The target is a bacterial SLH domain-containing protein, possibly a single domain of it. Its site combines helical surface with neighboring loops, and the binder is a nanobody.

Target sequence: MNLSGTGCKRQEVRVKPTPPEIEERVVLTREKLARLVSEFYGFQGSNYHSFVIKKGIFPGTEFGFYGADTVRRFQFAIVLSRIVFEKGLEGLYREVRIPPDVPSDAYYLNAVKLCLGLDLIKLNDKRFMPDSPVYLDEAVNALKRIRKLNEMEDKD

Starting nanobody: DVQLQESGGGSVQAGGSLTLSCTASGLSSPNQPMGWYRQAPGKERELIATILGENFILYKDSVQGRFIITRDNTGDNTKSTVTLQMNRLKPEDTAVYYCNTFNKETLRHTWGQGTRVTVSS

Numbering runs sequentially along each chain, not by an antibody scheme. Every structure and outcome here is a computed prediction, not a laboratory measurement. Each step alters the current lead, the best design so far, and is compared with it.

The nanobody's Glu54, in CDR2, has no steady contact with the target. Is the Glu54Gly variant predicted to be the better binder?

Result: Yes, by a wide margin, and it becomes the current lead. Gly54 grazes target Glu95, and binder Leu58 gains packing on Leu114, while binder Lys104 loses Gly91. Removing a negative charge near Glu95 may help, as may glycine's flexibility.

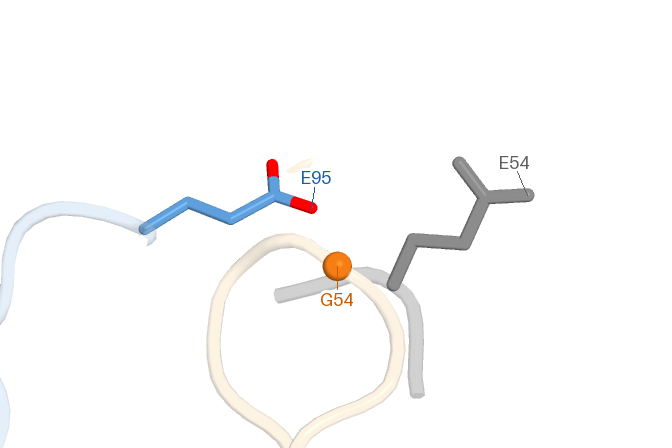
Glu54Gly near target Glu95, with the old binder overlaid on the new pose (old side chain gray, new orange, target residues blue). Each close-up shows one of several predicted models, with close polar atoms joined by dashes; the text follows the consensus of the predictions, so the two can differ.

Binder Phe56 in CDR2 rests against target Tyr93, Asn110, Lys113 and Leu114, while Phe102 in CDR3 meets Gly91, Leu92 and Glu153. Should we expect Phe56Lys/Phe102Tyr to leave binding intact or alter it?

Result: Predicted binding alters greatly, for the worse. No reliable pose emerges. Lysine may be repelled by target Lys113, but either change could be responsible.

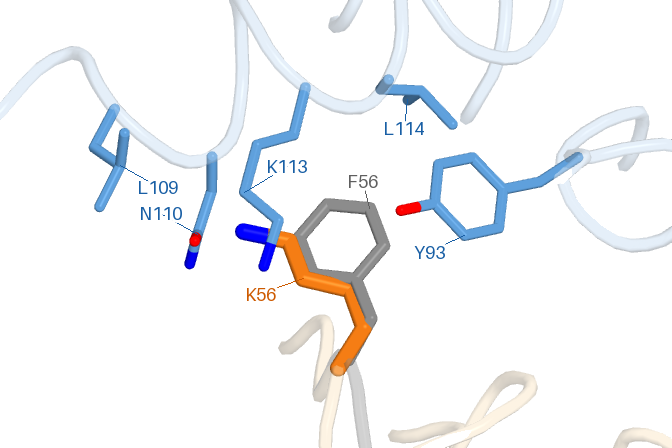
Phe56Lys, overlaid on the earlier pose, among target Tyr93, Asn110, Lys113 and Leu114.

Does Phe56Asp, replacing only the ring that lies against target Tyr93, Asn110, Lys113 and Leu114, damage binding?

Result: It does; predicted binding suffers badly, and the binder cannot be placed with confidence. Aspartate could pair with Lys113, but a small, charged group probably cannot replace the ring's broad nonpolar surface.

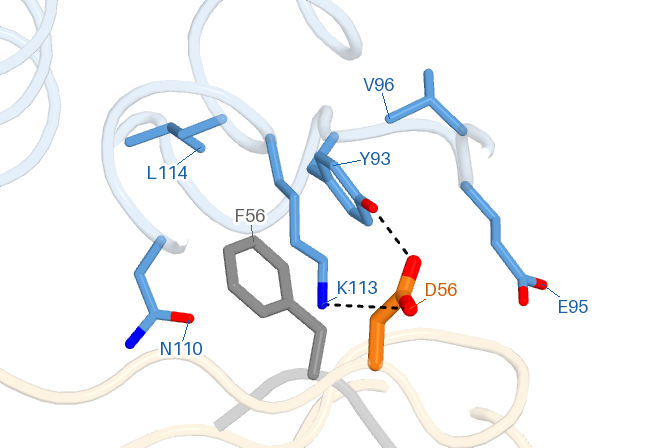
Phe56Asp with target Tyr93, Asn110, Lys113 and Leu114.

Binder Ile57 in CDR2 only brushes target Asn110. Where does Ile57Thr land relative to the current lead?

Result: Above it in predicted binding, so the change is kept. Thr57 still brushes Asn110, while binder Leu47 loses its packing on Glu90 and Leu58 on Asn110. These contacts do not explain the gain, though a polar side chain may suit a position with so little to pack against.

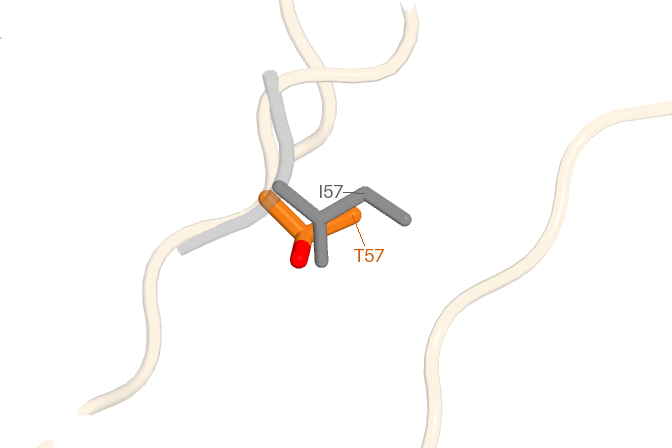
Ile57Thr, with no target residue close enough to draw.

Binder Phe56 covers the target patch around Tyr93. In CDR3, Leu107 lies against target Leu92 and Met152 and forms a backbone hydrogen bond with Asp154. Which way does Phe56Arg/Leu107Gln move binding, if at all?

Result: Sharply downward in the prediction, with no trustworthy pose. Both changes put polar groups on nonpolar contacts, and their effects cannot be separated.

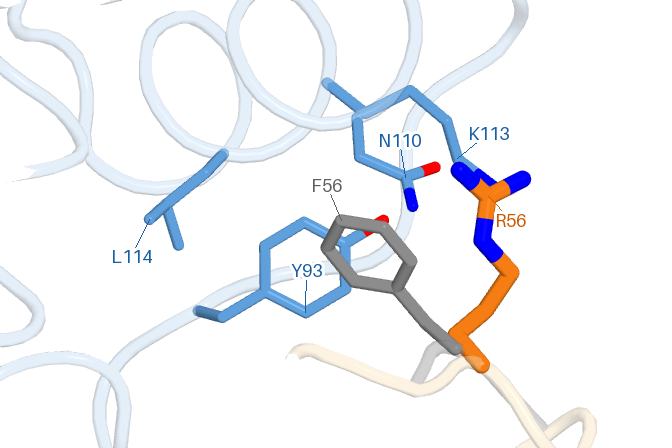
Phe56Arg, overlaid on the earlier pose, beside target Tyr93, Asn110, Lys113 and Leu114.

Binder Leu52 in CDR2 sits against target Glu90 and Tyr93. Will Leu52Met let the binder engage more strongly?

Result: No, it is predicted to bind far less strongly. Met52 touches the same residues, so the contacts leave the drop unexplained. Leucine's compact shape may fit better than a longer, more flexible chain.

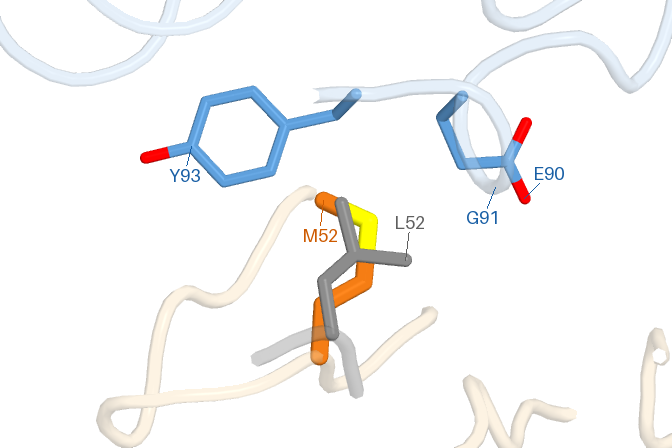
Leu52Met beside target Glu90, Gly91 and Tyr93.

Binder Thr50 in CDR2 leans on target Glu90. Is the Thr50Tyr variant predicted to be the better binder?

Result: No, it is predicted to be much worse. Tyr50 still meets Glu90, which gains a hydrogen bond from binder Tyr37 and packing from Leu47. However, binder Lys60 loses Phe85, Lys104 loses Leu92, and Glu44 approaches the like-charged target Glu86. The bulky ring probably shifts how the nanobody sits.

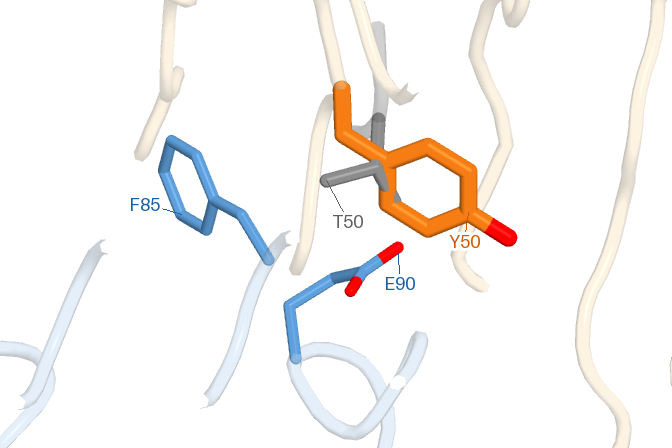
Thr50Tyr with target Phe85 and Glu90.

In CDR3, Arg108 grazes target Asp154 and His109 hydrogen-bonds to Glu153. Should we expect Arg108Lys/His109Arg to leave binding intact or alter it?

Result: Predicted binding stays intact, and the current lead stands. Lys108 skims Asp154 and Asp156, while Arg109 forms salt bridges with Glu90 and Glu153 and a hydrogen bond to the Gly88 backbone. The cost of pulling charged groups from water may offset these pairings.

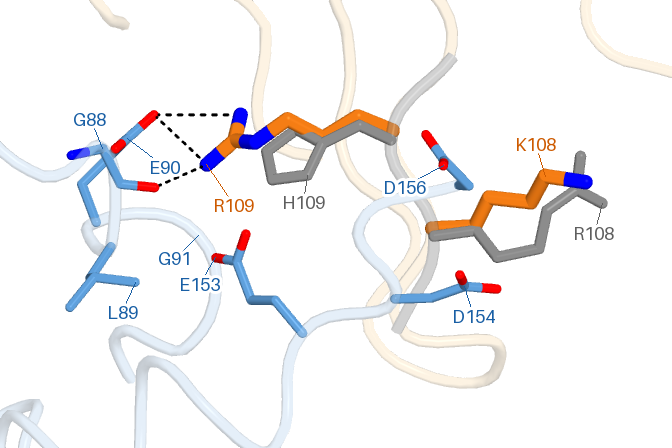
Arg108Lys/His109Arg near target Gly88, Glu90, Glu153, Asp154 and Asp156.

Binder Arg108 still makes only light contact with target Asp154. Does Arg108Met damage binding?

Result: It does; modelled binding suffers. Met108 has no lasting contact, although binder Leu47 regains Glu90. A positive charge probably helps beside this acidic stretch, consistent with lysine being tolerated in the previous step.

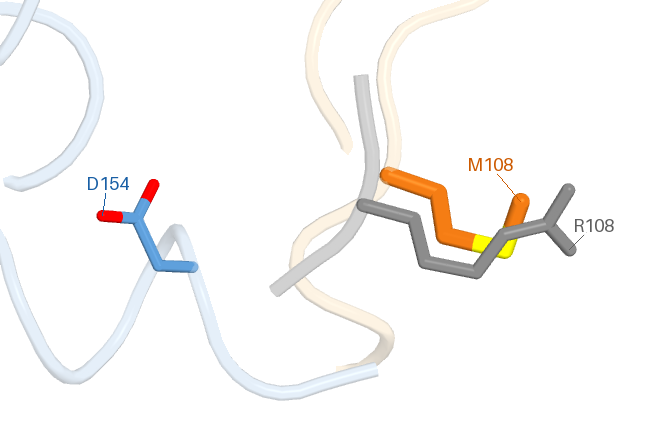
Arg108Met near target Asp154.

Binder Phe56 continues to contact target Tyr93, Asn110, Lys113 and Leu114. Where does Phe56Asp land now that the current lead carries Thr57?

Result: Far below it in predicted binding, again without a dependable pose. Threonine next door does not appear to make up for the missing ring.

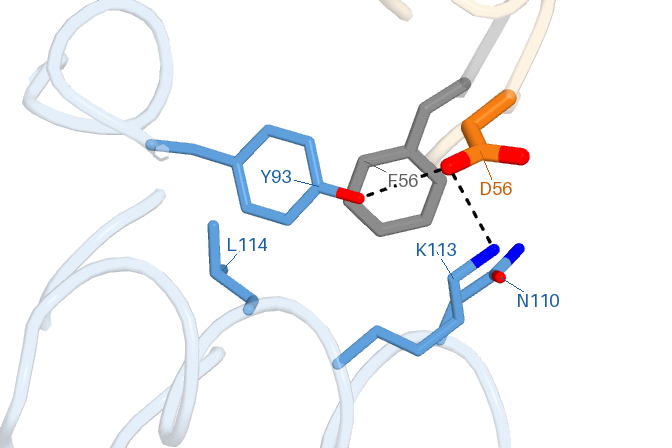
Phe56Asp among target Tyr93, Asn110, Lys113 and Leu114.

Binder Gly54 just reaches target Glu95. In which direction, if any, does Gly54Asp move binding?

Result: Downward; predicted binding deteriorates. Asp54 holds no steady contact. Both acidic residues tried here trail glycine, which fits either repulsion from Glu95 or a loop that needs glycine's freedom.

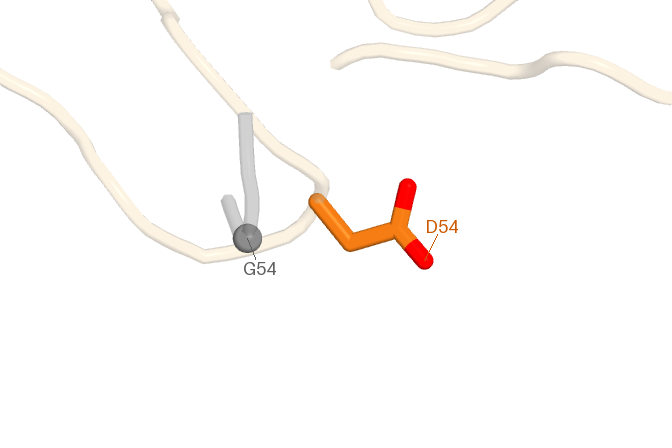
Gly54Asp, with the old binder overlaid on the new pose and no target residue near enough to draw.

Binder Tyr59 in CDR2 lightly touches target Phe85. Will Tyr59Ser let the binder engage more strongly?

Result: No, it is expected to bind less strongly. Ser59 keeps the same faint contact, so the interface offers no clear reason. The ring may help support the nanobody's own structure.

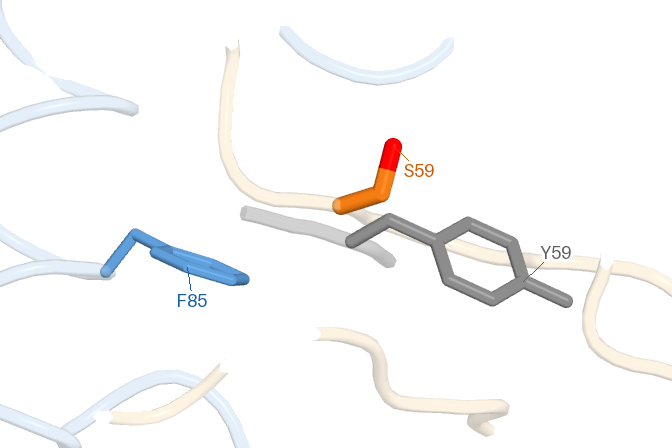
Tyr59Ser near target Phe85.

Binder Thr50 and Leu52 both press on target Glu90, and Leu52 also meets Tyr93. Is Thr50Tyr/Leu52His predicted to be the better binder?

Result: No, it is predicted to be far worse, and its placement is uncertain. Tyr50 was already costly alone, so this says little about histidine.

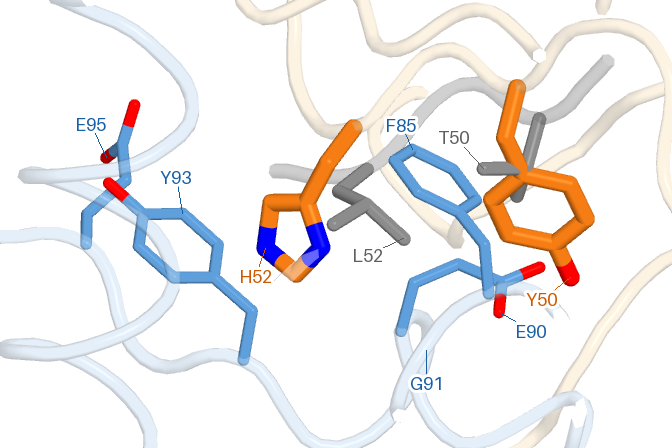
Thr50Tyr/Leu52His with target Phe85, Glu90, Gly91 and Tyr93.

Binder Phe102 nestles against target Gly91, Leu92 and Glu153. Should we expect Phe102Ile to leave binding intact or alter it?

Result: Predicted binding alters markedly, for the worse. Ile102 keeps Gly91 and Glu153 but loses Leu92. Added packing by binder Leu47 on Glu90, Leu58 on Asn110 and His109 on Glu153 does not compensate. Isoleucine branches close to the backbone and may be the wrong shape to reach Leu92.

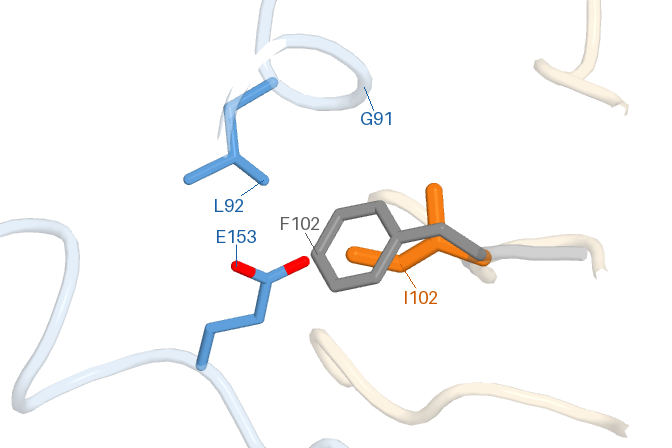
Phe102Ile beside target Gly91, Leu92 and Glu153.

Binder Leu52 contacts target Glu90 and Tyr93, and Phe56 spans Tyr93, Asn110, Lys113 and Leu114. Does Leu52Asn/Phe56Trp damage binding?

Result: It does; predicted binding suffers severely, and no credible pose is found. Asparagine gives up nonpolar surface and tryptophan may be too large, but neither is tested alone.

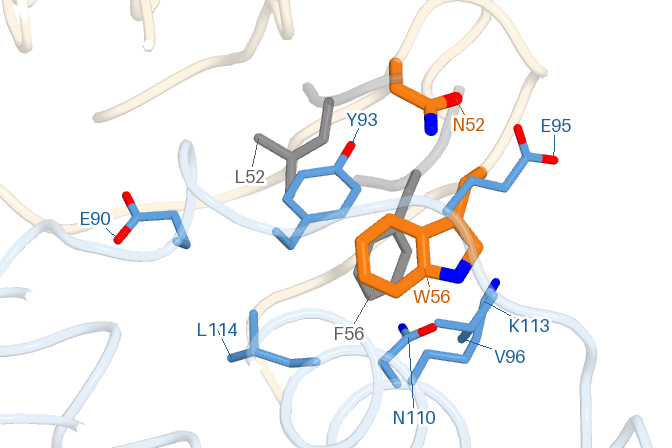
Leu52Asn/Phe56Trp with target Glu90, Tyr93, Asn110, Lys113 and Leu114.

Binder Gly53 in CDR2 skims target Tyr93 and Glu95, while Phe102 rests on Gly91, Leu92 and Glu153. Where does Gly53Val/Phe102Leu land relative to the current lead?

Result: Above it in predicted binding, and both changes are carried forward. Val53 packs against Tyr93, Arg94 and Glu95, and Leu102 preserves the ring's contacts. Binder Thr50 gains a hydrogen bond to Glu90, His109 a backbone hydrogen bond with Asp154, and Leu58 packing on Asn110. Valine may fill a gap while leucine maintains the fit, but neither can be credited alone.

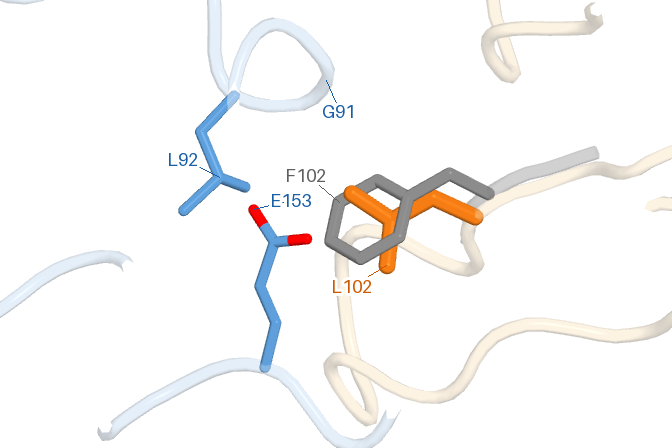
Phe102Leu against target Gly91, Leu92 and Glu153.

Binder Leu102 now touches target Gly91, Leu92 and Glu153. Which way does Leu102Val move binding, if at all?

Result: Steeply downward in the prediction. Val102 retains only Gly91, and binder Thr50 loses its hydrogen bond to Glu90, although Leu58 picks up Glu90 and Leu107 picks up Glu153. Like isoleucine, valine branches early and misses Leu92, suggesting that reach matters here.

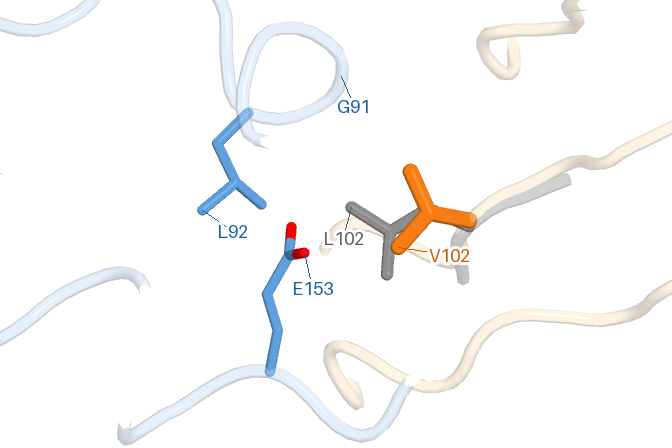
Leu102Val with target Gly91, Leu92 and Glu153.

Binder Leu107 lies on target Leu92 and Met152, its backbone bonded to that of Asp154. Will Leu107Tyr let the binder engage more strongly?

Result: No, predicted binding is about as strong, so leucine stays. Tyr107 makes the same contacts, suggesting room for a ring but no benefit from one.

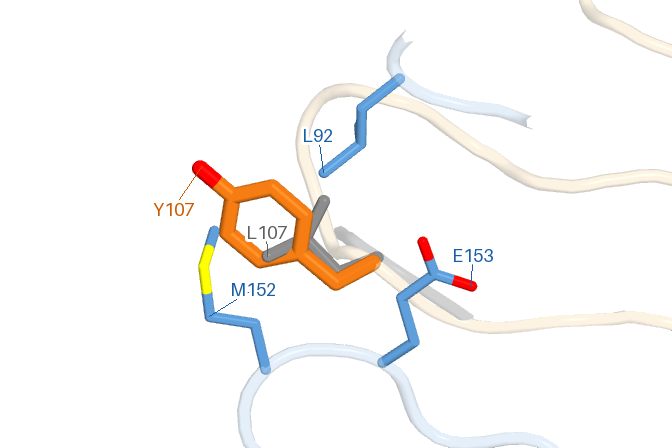
Leu107Tyr beside target Leu92, Met152 and Glu153.

The best design overall carries Gly53Val/Glu54Gly/Ile57Thr/Phe102Leu. It is predicted to bind far better than the starting nanobody, with a confidently modelled interface.

Final nanobody: DVQLQESGGGSVQAGGSLTLSCTASGLSSPNQPMGWYRQAPGKERELIATILVGNFTLYKDSVQGRFIITRDNTGDNTKSTVTLQMNRLKPEDTAVYYCNTLNKETLRHTWGQGTRVTVSS

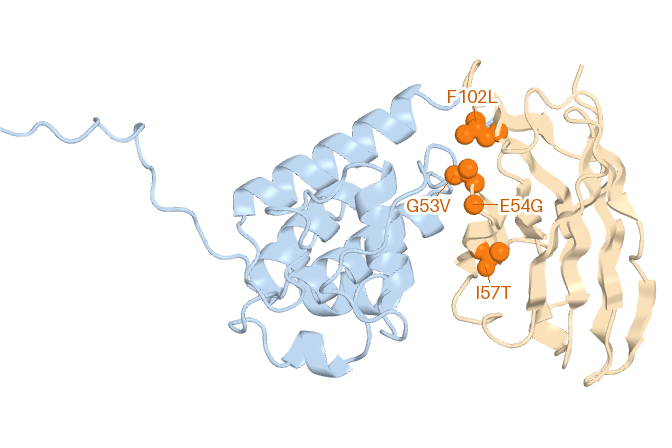
The final complex, with the target pale blue, the binder pale orange and the changed side chains as orange spheres.

The predictions favor well-fitted nonpolar side chains around the target's Glu90 to Glu95 loop and the adjoining helices. In CDR2, that means Phe56 on the patch around Tyr93 and Leu114, Leu52 against Glu90 and Tyr93, and a small Thr50 beside Glu90. They also favor Gly54, Thr57 and Tyr59, with Val53 supported only alongside Leu102. In CDR3, position 102 needs to reach target Leu92, as leucine and phenylalanine do. Position 107 accepts leucine or tyrosine, and position 108 appears to prefer a positive charge near Asp154.

The modelled interface also uses binder Leu47, Leu58 and Lys60 on target Phe85, a salt bridge from binder Asp61 to Arg82, and hydrogen bonds from Lys104, His109 and Trp111, though none of these is tested alone. The predictions argue against acids at binder positions 54 and 56, tyrosine at 50, methionine at 52 or 108, serine at 59, and isoleucine or valine at 102.